The target is a response regulator of the LytR/AlgR family from Actinomyces.

Target sequence: MKVTISIDPGLHETEVEVRAAALDEEVRRIESALTGLGAAPRLTATAGDRTVLLDPRRVLRFYTRDKKVLAQDAAGHWQVHHRLHELESMLPARDFIRINQGEIVNLAQVAFLDLSGTGTIGIQLKDGTRCFVSRRSIPRFKASLGL

Starting minibinder sequence: QPAALAAAAAEHGFALFRIRRPDGESKLMLMPLENRERFRRDPEAFRRRLRAQGIARPDDEIELFDQ

The two are predicted to dock like this:
């Protein structure tokens, strides 16, 4: 494993880039070690032949489509290799809320919540995406907001 | 209990607004907490922004539940 350290006084936080030929056990051990150093968890995601490491803080939502779980961020839609219930366990519960059977939203990426509807809560995300809290999820969703 | 709801929402980073239409219909909305200061600083600019985003109509009354 080759390690290079580059100092850039213009950076506002430390950056770590892992370059590898494949997502293998060595890469997973490096990711685990970085999480143990207090780095926010990162998610491996794919789109076609591209592989990226997502910052969950920048993800607007996770959702199911065609039996895949996708993460939506400013750059697009990426397949993540976790089920929604696994993401619920891995991510901060204060910020990442299951709103129905097929979606987890990031509360930090909400533009507004509409409480006016009977039997649902509307959500608009910062990119204009609209989501809805299922009737069964409303009590848990309200509890997450202290409501 | 709008004051209690507003206080609880603020603890979780949200400000509570009501958008009331001339016909008496109203909407309760939670927005990120920074919108509280935006509204306080310049209510007319805030109202124009909500109209531009399609959240409010020109004749809607906007109320911040504060404290």
């Amino acid at each position: 494993m080759k390690v290079t350290i580059s100092i850039d006084p213009g950076l506002h936080e430390t950056e770590v880039e892992v370059r590898a030929a494949a997502l293998d056990e060595e890469v997973r051990r490096i990711e685990s070690a970085l999480t143990g150093l207090g780095a926010a968890p990162r998610l491996t995601a794919t789109a076609g032949d591209r592989t990226v490491l997502l910052d969950p803080r920048r993800v607007l939502r996770f959702y199911t489509r065609d039996k895949k779980v996708l993460a939506q961020d400013a750059a697009g839609h990426w397949q993540v290799h976790h089920r929604l219930h696994e993401l619920e366990s891995m991510l901060p519960a204060r910020d990442f809320i299951r709103i129905n059977q097929g979606e987890i939203v990031n509360l930090a990426q909400v533009a507004f919540l509409d409480l006016s509807g009977t039997g649902t809560i509307g959500i608009q995300l910062k990119d204009g995406t609209r989501c809805f809290v299922s009737r069964r999820s409303i009590p848990r969703f309200k509890a997450s907001l202290g409501l | 209990q709008p004051a209690a709801l507003a206080a609880a929402a603020a603890e979780h980073g949200f400000a509570l607004f009501r958008i009331r239409r001339p016909d008496g219909e109203s909407k309760l909305m939670l927005m990120p907490l920074e919108n509280r200061e935006r509204f306080r600083r310049d209510p007319e600019a805030f109202r124009r922004r909500l109209r531009a985003q399609g959240i409010a109509r020109p004749d809607d009354e906007i109320e911040l539940f504060d404290q």

All structures and binding outcomes described here are computed predictions, not measurements.

## Design 1: H12->Q, K27->N, L28->G

The binder bearing H12->Q, K27->N and L28->G is predicted to form a far looser complex than the starting sequence, our first template. In the binder's first helix, Q12 still touches target L145 but loses histidine's hydrogen bond to that residue's backbone. On the second strand, N27 stays against target S116, while G28 keeps its backbone pairing with target L115 and drops a hydrogen bond to S116. Flexible glycine may also unsettle the strand, since binder M29 loses touch with target D114.

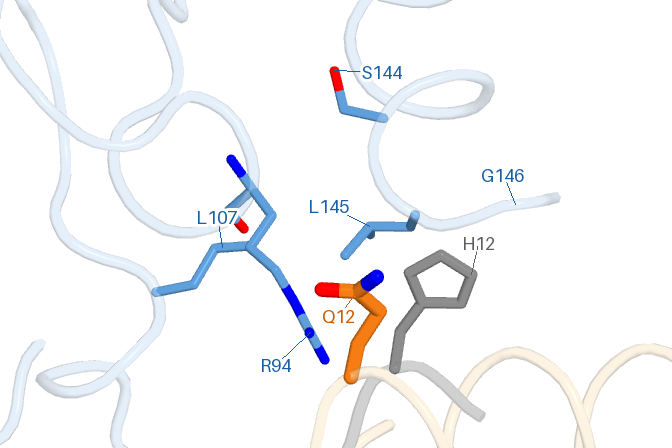
H12->Q with target R94, L107, S144, L145 and G146, showing the old side chain in gray, the new one in orange and target residues in blue. These views use one predicted model apiece and draw its polar contacts as dashes; the description keeps to bonds found in a majority of the models.

## Design 2: E11->D, L16->F, I55->V

Judged against the template, E11->D, L16->F and I55->V reduce predicted binding. Yet D11 gains a backbone hydrogen bond to target R94, and F16, on the first strand, meets target L115 and L147 where leucine only grazed L115. The smaller V55, in a loop, still reaches target F112. These contacts do not explain the decline.

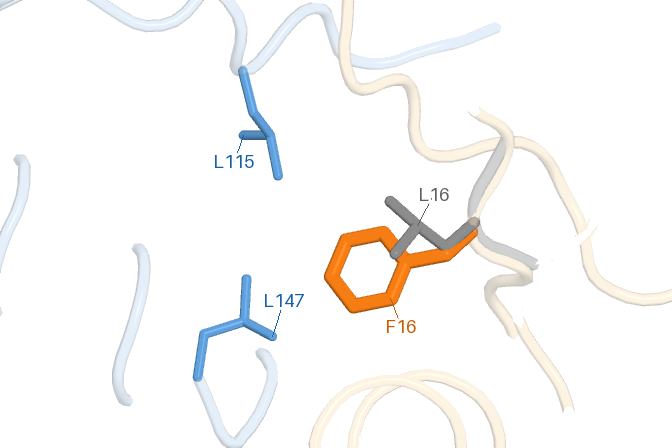
L16->F beside target L115 and L147.

## Design 3: H12->V, L30->W

Swapping in H12->V and L30->W is expected to leave a far weaker binder, one that cannot be reliably placed on the target. In the template's second strand, L30 pairs backbones with target L113 and rests against both L113 and L115. Tryptophan may be too bulky for that spot, and valine cannot make the side-chain hydrogen bond of H12.

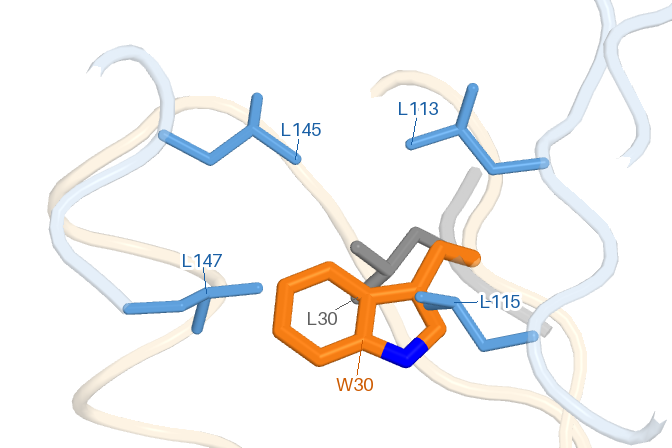
L30->W among target L113, L115, L145 and L147.

## Design 4: H12->L, E25->Q, I55->L

With H12->L, E25->Q and I55->L, the modelled complex is much looser than the template's. L55 preserves the contact with target F112, and position 25 on the second strand has no lasting partner either way. The clearer change is at target L145, which touches L12 but loses both the histidine hydrogen bond and its contact with binder F14.

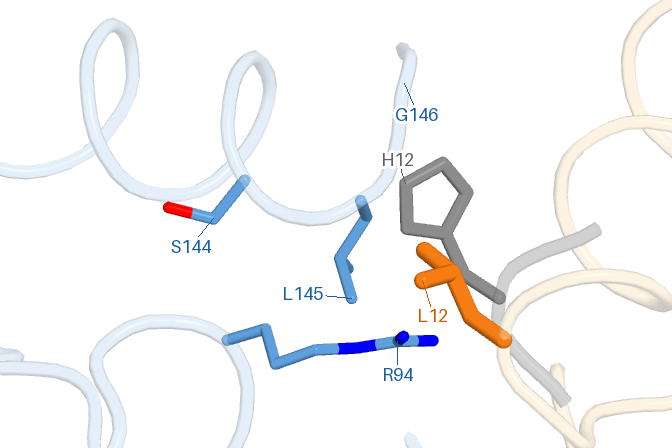
H12->L near target R94, S144, L145 and G146.

## Design 5: K27->D, L30->M

The computed effect of K27->D and L30->M is a large drop in binding from the template, with no dependable bound arrangement. K27 lay against target S116, close to the acidic D114, so an aspartate here could be repelled. Methionine also substitutes a more flexible chain for the branched leucine that met target L113 and L115.

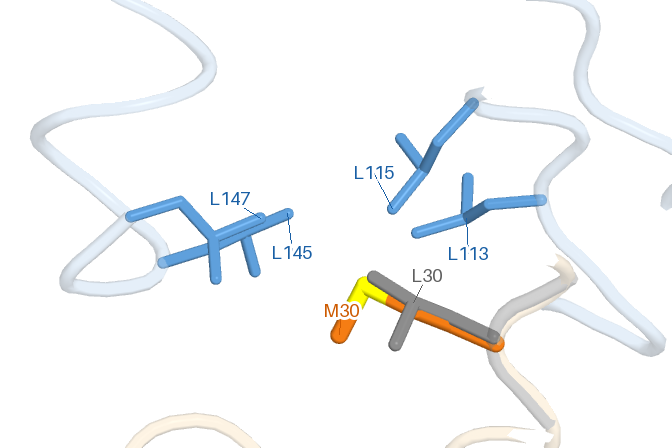
L30->M with target L113, L115, L145 and L147.

## Design 6: L5->S, L30->M

Introducing L5->S and L30->M is predicted to make the binder weaker than the template. M30 retains leucine's contacts, and binder L28 adds one with target L115. In the first helix, however, the small, polar S5 only skims target L147, which L5 leaned against. The milder loss than in design 5, which shares M30, suggests that D27 contributed there.

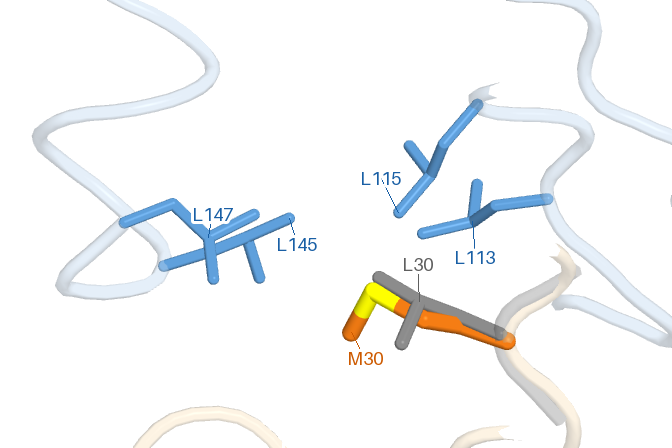
L30->M facing target L113, L115, L145 and L147.

## Design 7: F14->M, L28->N

The complex carrying F14->M and L28->N is expected to be looser than the template's. On the first strand, the F14 ring touched target V110 and L145, whereas methionine meets L113 instead. N28 stays paired with target L115 but loses the backbone hydrogen bond to S116. Either change could account for the result.

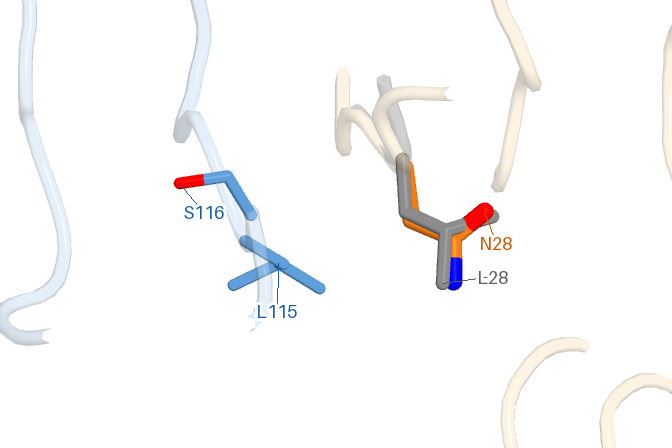
L28->N alongside target L115 and S116.

## Design 8: H12->L, K27->R, L28->E

Relative to the template, H12->L, K27->R and L28->E lower predicted binding. R27 adds a salt bridge to target D114, and E28 preserves the backbone bonds to target L115 and S116. As in design 4, though, target L145 loses its hydrogen bond from binder position 12 and its contact with binder F14, which may outweigh the new charge pair.

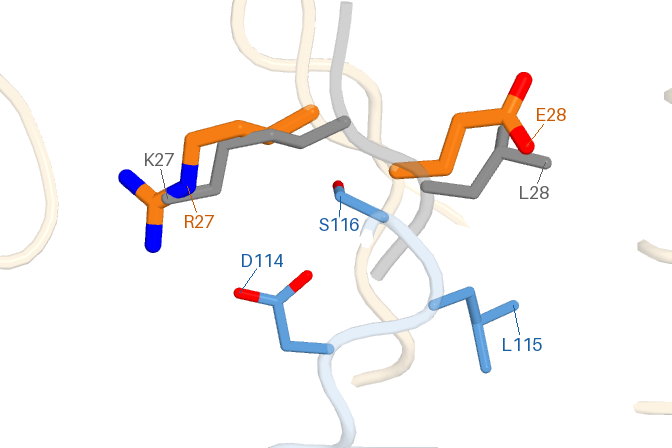
L28->E and K27->R with target D114, L115 and S116.

## Design 9: A8->F, L28->Y, M31->F

Swapping in A8->F, L28->Y and M31->F gives a weaker predicted binder than the template. On the second strand, F31 engages target F112 and K27 gains a salt bridge to target D114, although Y28 loses the bond to S116. In the helix, F8 settles onto target L145 while binder H12 and F14 both lose hold of it. The large ring at position 8 may be crowding them out.

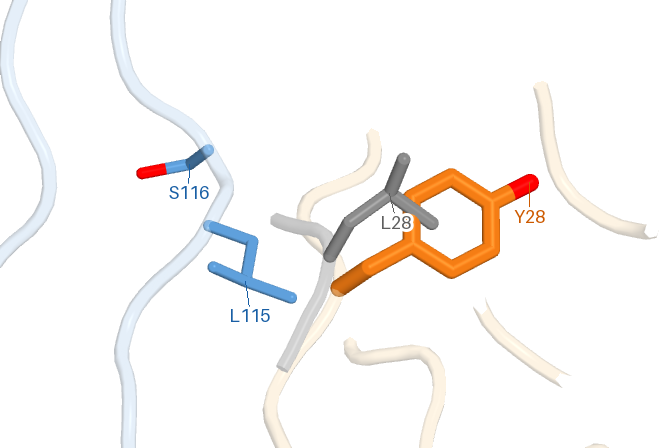
L28->Y next to target L115 and S116.

## Design 10: F14->I, M29->W

With F14->I and M29->W, the computed complex is far looser than the template's, and its geometry is uncertain. Isoleucine removes the ring that spanned target V110 and L145. Tryptophan puts a broad, rigid group where the second strand's slender M29 lay across target F112 and D114. A poor fit at either site is plausible.

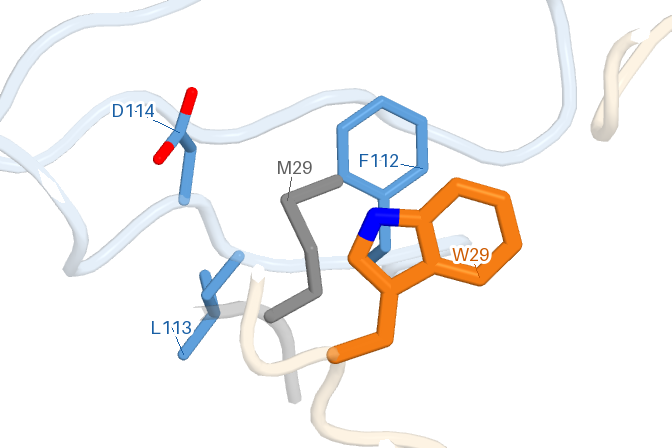
M29->W with target F112, L113 and D114.

## Design 11: H12->L, K27->I

The predicted effect of H12->L and K27->I is a steep fall in binding from the template. No trustworthy placement emerges, so only the old contacts offer clues. Both replacements put hydrocarbon where a polar side chain met a polar part of the target: the L145 backbone for H12, and S116 for K27.

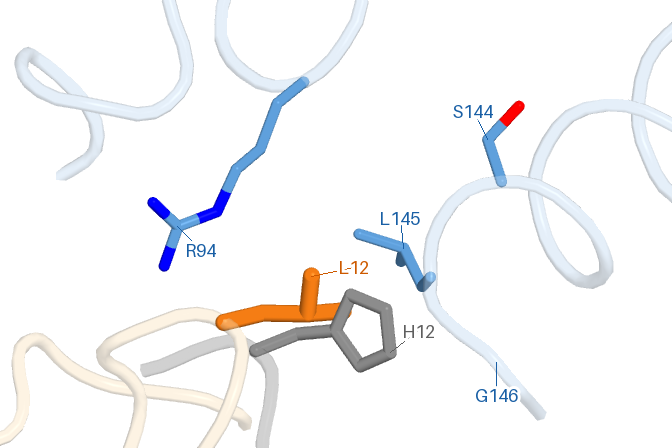
H12->L beside target R94, S144, L145 and G146.

## Design 12: M29->Q, P32->A

Introducing M29->Q and P32->A is expected to leave the binder far weaker than the template, with no well-defined position on the target. Glutamine is close to methionine in size, but its polar amide may suit target F112 less well. P32 only brushed target V110 and A111, though its rigidity could help shape the second strand.

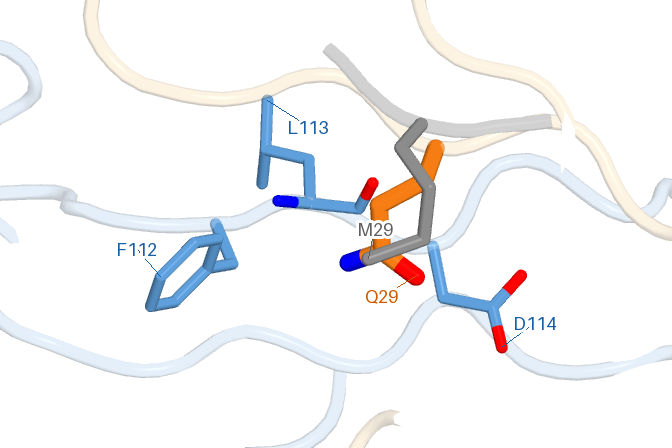
M29->Q near target F112, L113 and D114.

## Design 13: L16->Q, L28->M, M31->G

The binder bearing L16->Q, L28->M and M31->G forms a much looser predicted complex than the template, and its placement is unresolved. L16 and M31 had only glancing contact with the target, and L28 bonded through its backbone, so the old contacts explain little. A polar residue on the first strand and glycine on the second might destabilize the binder's own sheet.

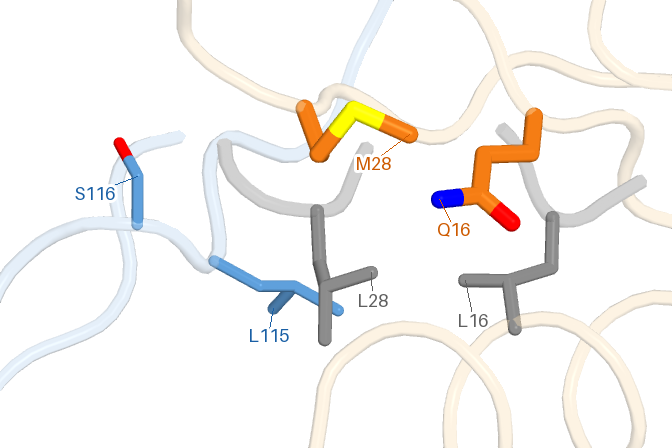
L28->M and L16->Q with target L115 and S116.

## Design 14: L28->D, M31->F

Judged against the template, L28->D and M31->F improve predicted binding. D28 keeps the backbone pairing with target L115, though not the bond to S116. Where methionine only grazed target A111 and F112, F31 rests against the F112 ring. That aromatic contact is a plausible source of the gain, but it is not tested alone and did not rescue design 9. Both replacements carry forward into a new template.

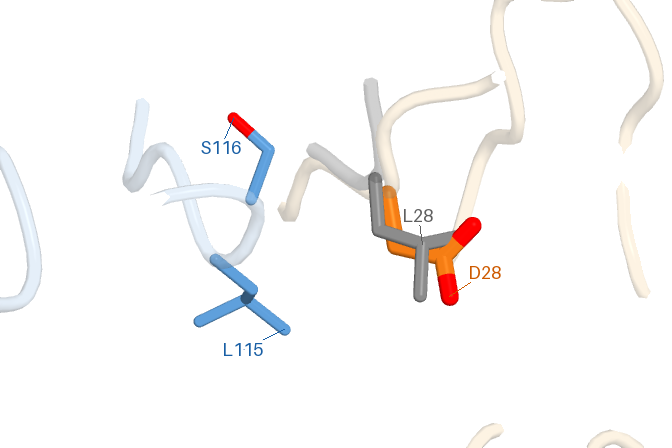
L28->D beside target L115 and S116.

## Design 15: D28->L, F31->L

Swapping in D28->L and F31->L is predicted to weaken the new template. L28 restores the backbone hydrogen bond to target S116, and L31 still touches target F112, so no lost contact explains it. Leucine may cover F112 less well than a ring does, or aspartate may be better suited to position 28.

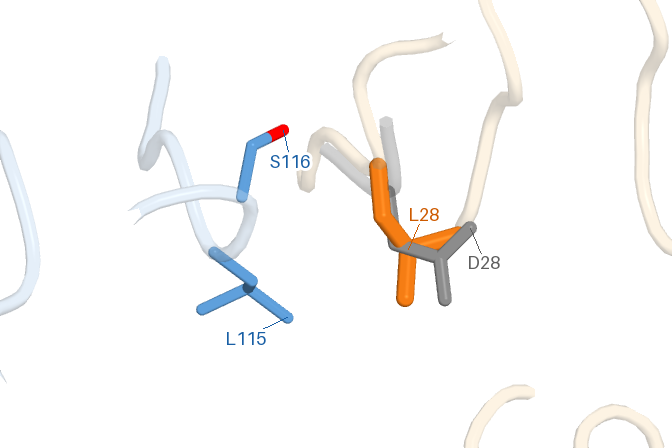
D28->L with target L115 and S116.

## Design 16: A3->R, L5->I, M29->L

With A3->R, L5->I and M29->L, the modelled complex is tighter than the template's. L29 reaches target F112 and D114, whereas M29 in this template met only F112. Target S116 gains a backbone hydrogen bond from binder D28 while slipping away from K27. In the helix, R3 has no consistent partner and I5 only skims target L147. This points to a better strand fit, without isolating L29 as the cause. All three replacements join the template.

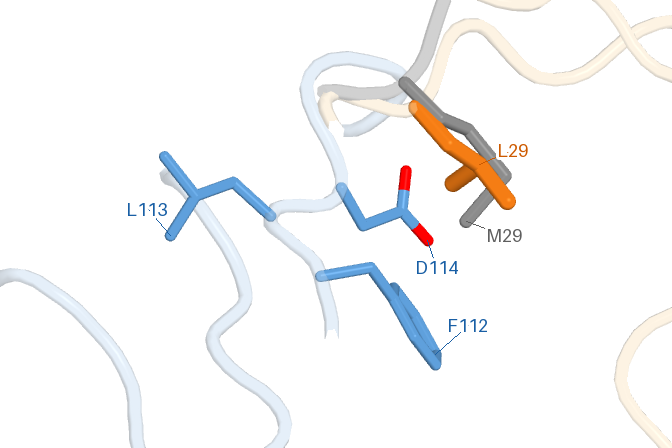
M29->L facing target F112, L113 and D114.

## Design 17: A9->Y, L29->W

The computed effect of A9->Y and L29->W is a large reduction in binding from the updated template. Y9 extends from the helix to target L145 and L147, which alanine hardly reached, and W29 still meets target F112 and D114. Binder E11 and H12 even gain hydrogen bonds to target R94 and S144, respectively. However, binder F14 leaves target L113 and D28 loses its bond to target S116, suggesting that the added bulk shifts how the binder sits.

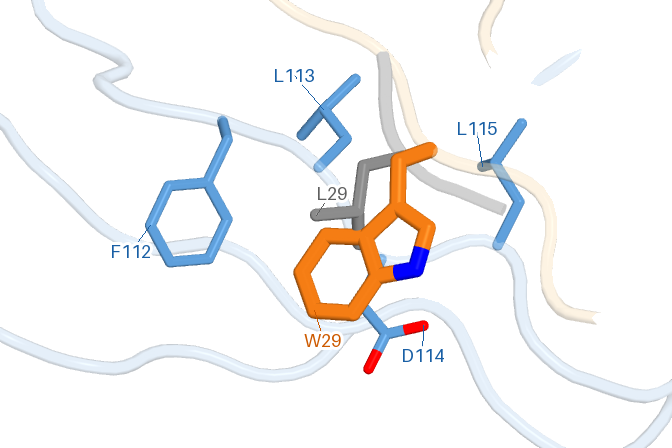
L29->W with target F112, L113, D114 and L115.

## Design 18: F14->Y, K27->H

Introducing F14->Y and K27->H is expected to leave a far weaker binder than the template. Y14 keeps the contacts with target L113 and L145 and adds a hydrogen bond to the target's L107 backbone, while H27 bonds to target S116. The contacts alone do not explain the loss. One possibility is that burying tyrosine's hydroxyl costs more than its hydrogen bond repays.

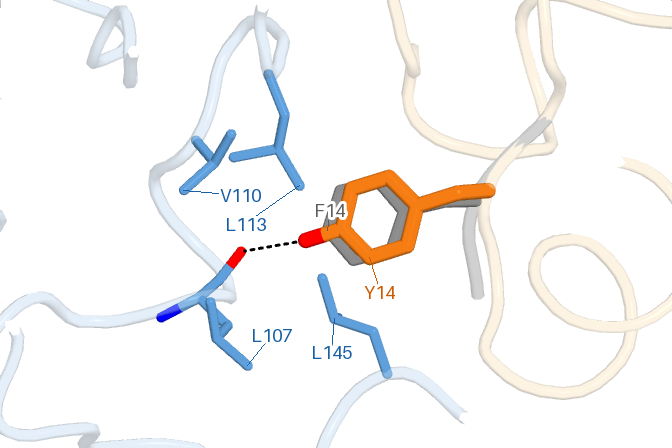
F14->Y among target L107, V110, L113 and L145.

## Design 19: A8->L, D28->N

The complex carrying A8->L and D28->N is predicted to be far looser than the template's. N28 loses the negative charge but keeps the backbone bonds to target L115 and S116. L8 meets target L147 instead of G146, which now touches binder H12. These modest shifts leave so large a drop unexplained, though size at position 8 or charge at position 28 may matter.

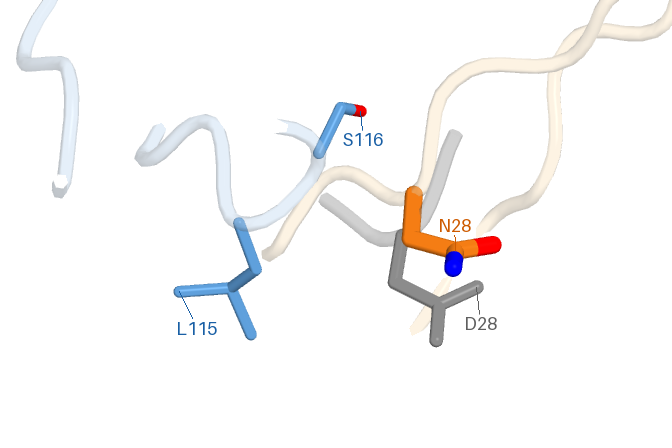
D28->N alongside target L115 and S116.

## What the target wants

The best design overall is design 16, which carries A3->R, L5->I, L28->D, M29->L and M31->F. It is predicted to bind far better than the starting sequence, with a confidently modelled interface.

Final sequence: QPRAIAAAAAEHGFALFRIRRPDGESKDLLFPLENRERFRRDPEAFRRRLRAQGIARPDDEIELFDQ

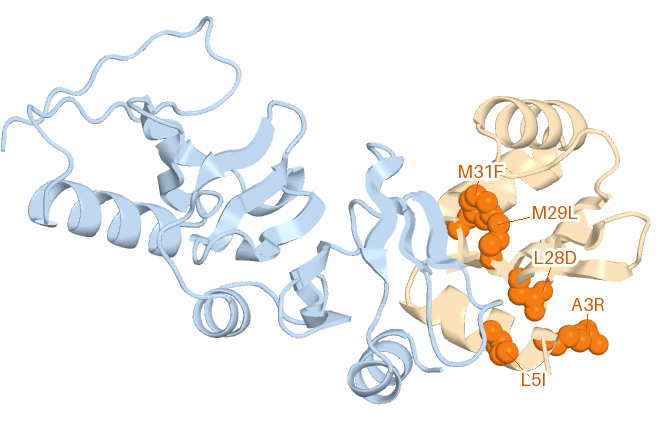
The whole final complex, with the target in pale blue, the binder in pale orange and side chains that differ from the start as orange spheres.

The predictions favor a binder strand that pairs with the target's backbone, joining binder L30 to target L113 and binder D28 to target L115 and S116. Hydrophobic side chains surround that pairing: L30 meets target L113 and L115, while L29, F31 and the loop residue I55 gather around target F112. Aspartate at 28 and phenylalanine at 31 are favored as a pair, with their separate contributions unknown.

Around target L145, the predictions favor histidine at binder position 12, which both touches the residue and hydrogen bonds to its backbone. They also favor phenylalanine at 14, spanning target L113 and L145, and a small alanine at 8 beside target G146.

Every design changes several residues, so warnings about single positions are inferences. Still, the predictions argue against replacing binder H12, F14 or L30, adding bulk at 8 or 9, placing tryptophan or glutamine at 29, putting an acid at 27 near target D114, or introducing glycine into the pairing strand. They favor preserving the fit of the strand and the hold on target L145 over simply adding contacts.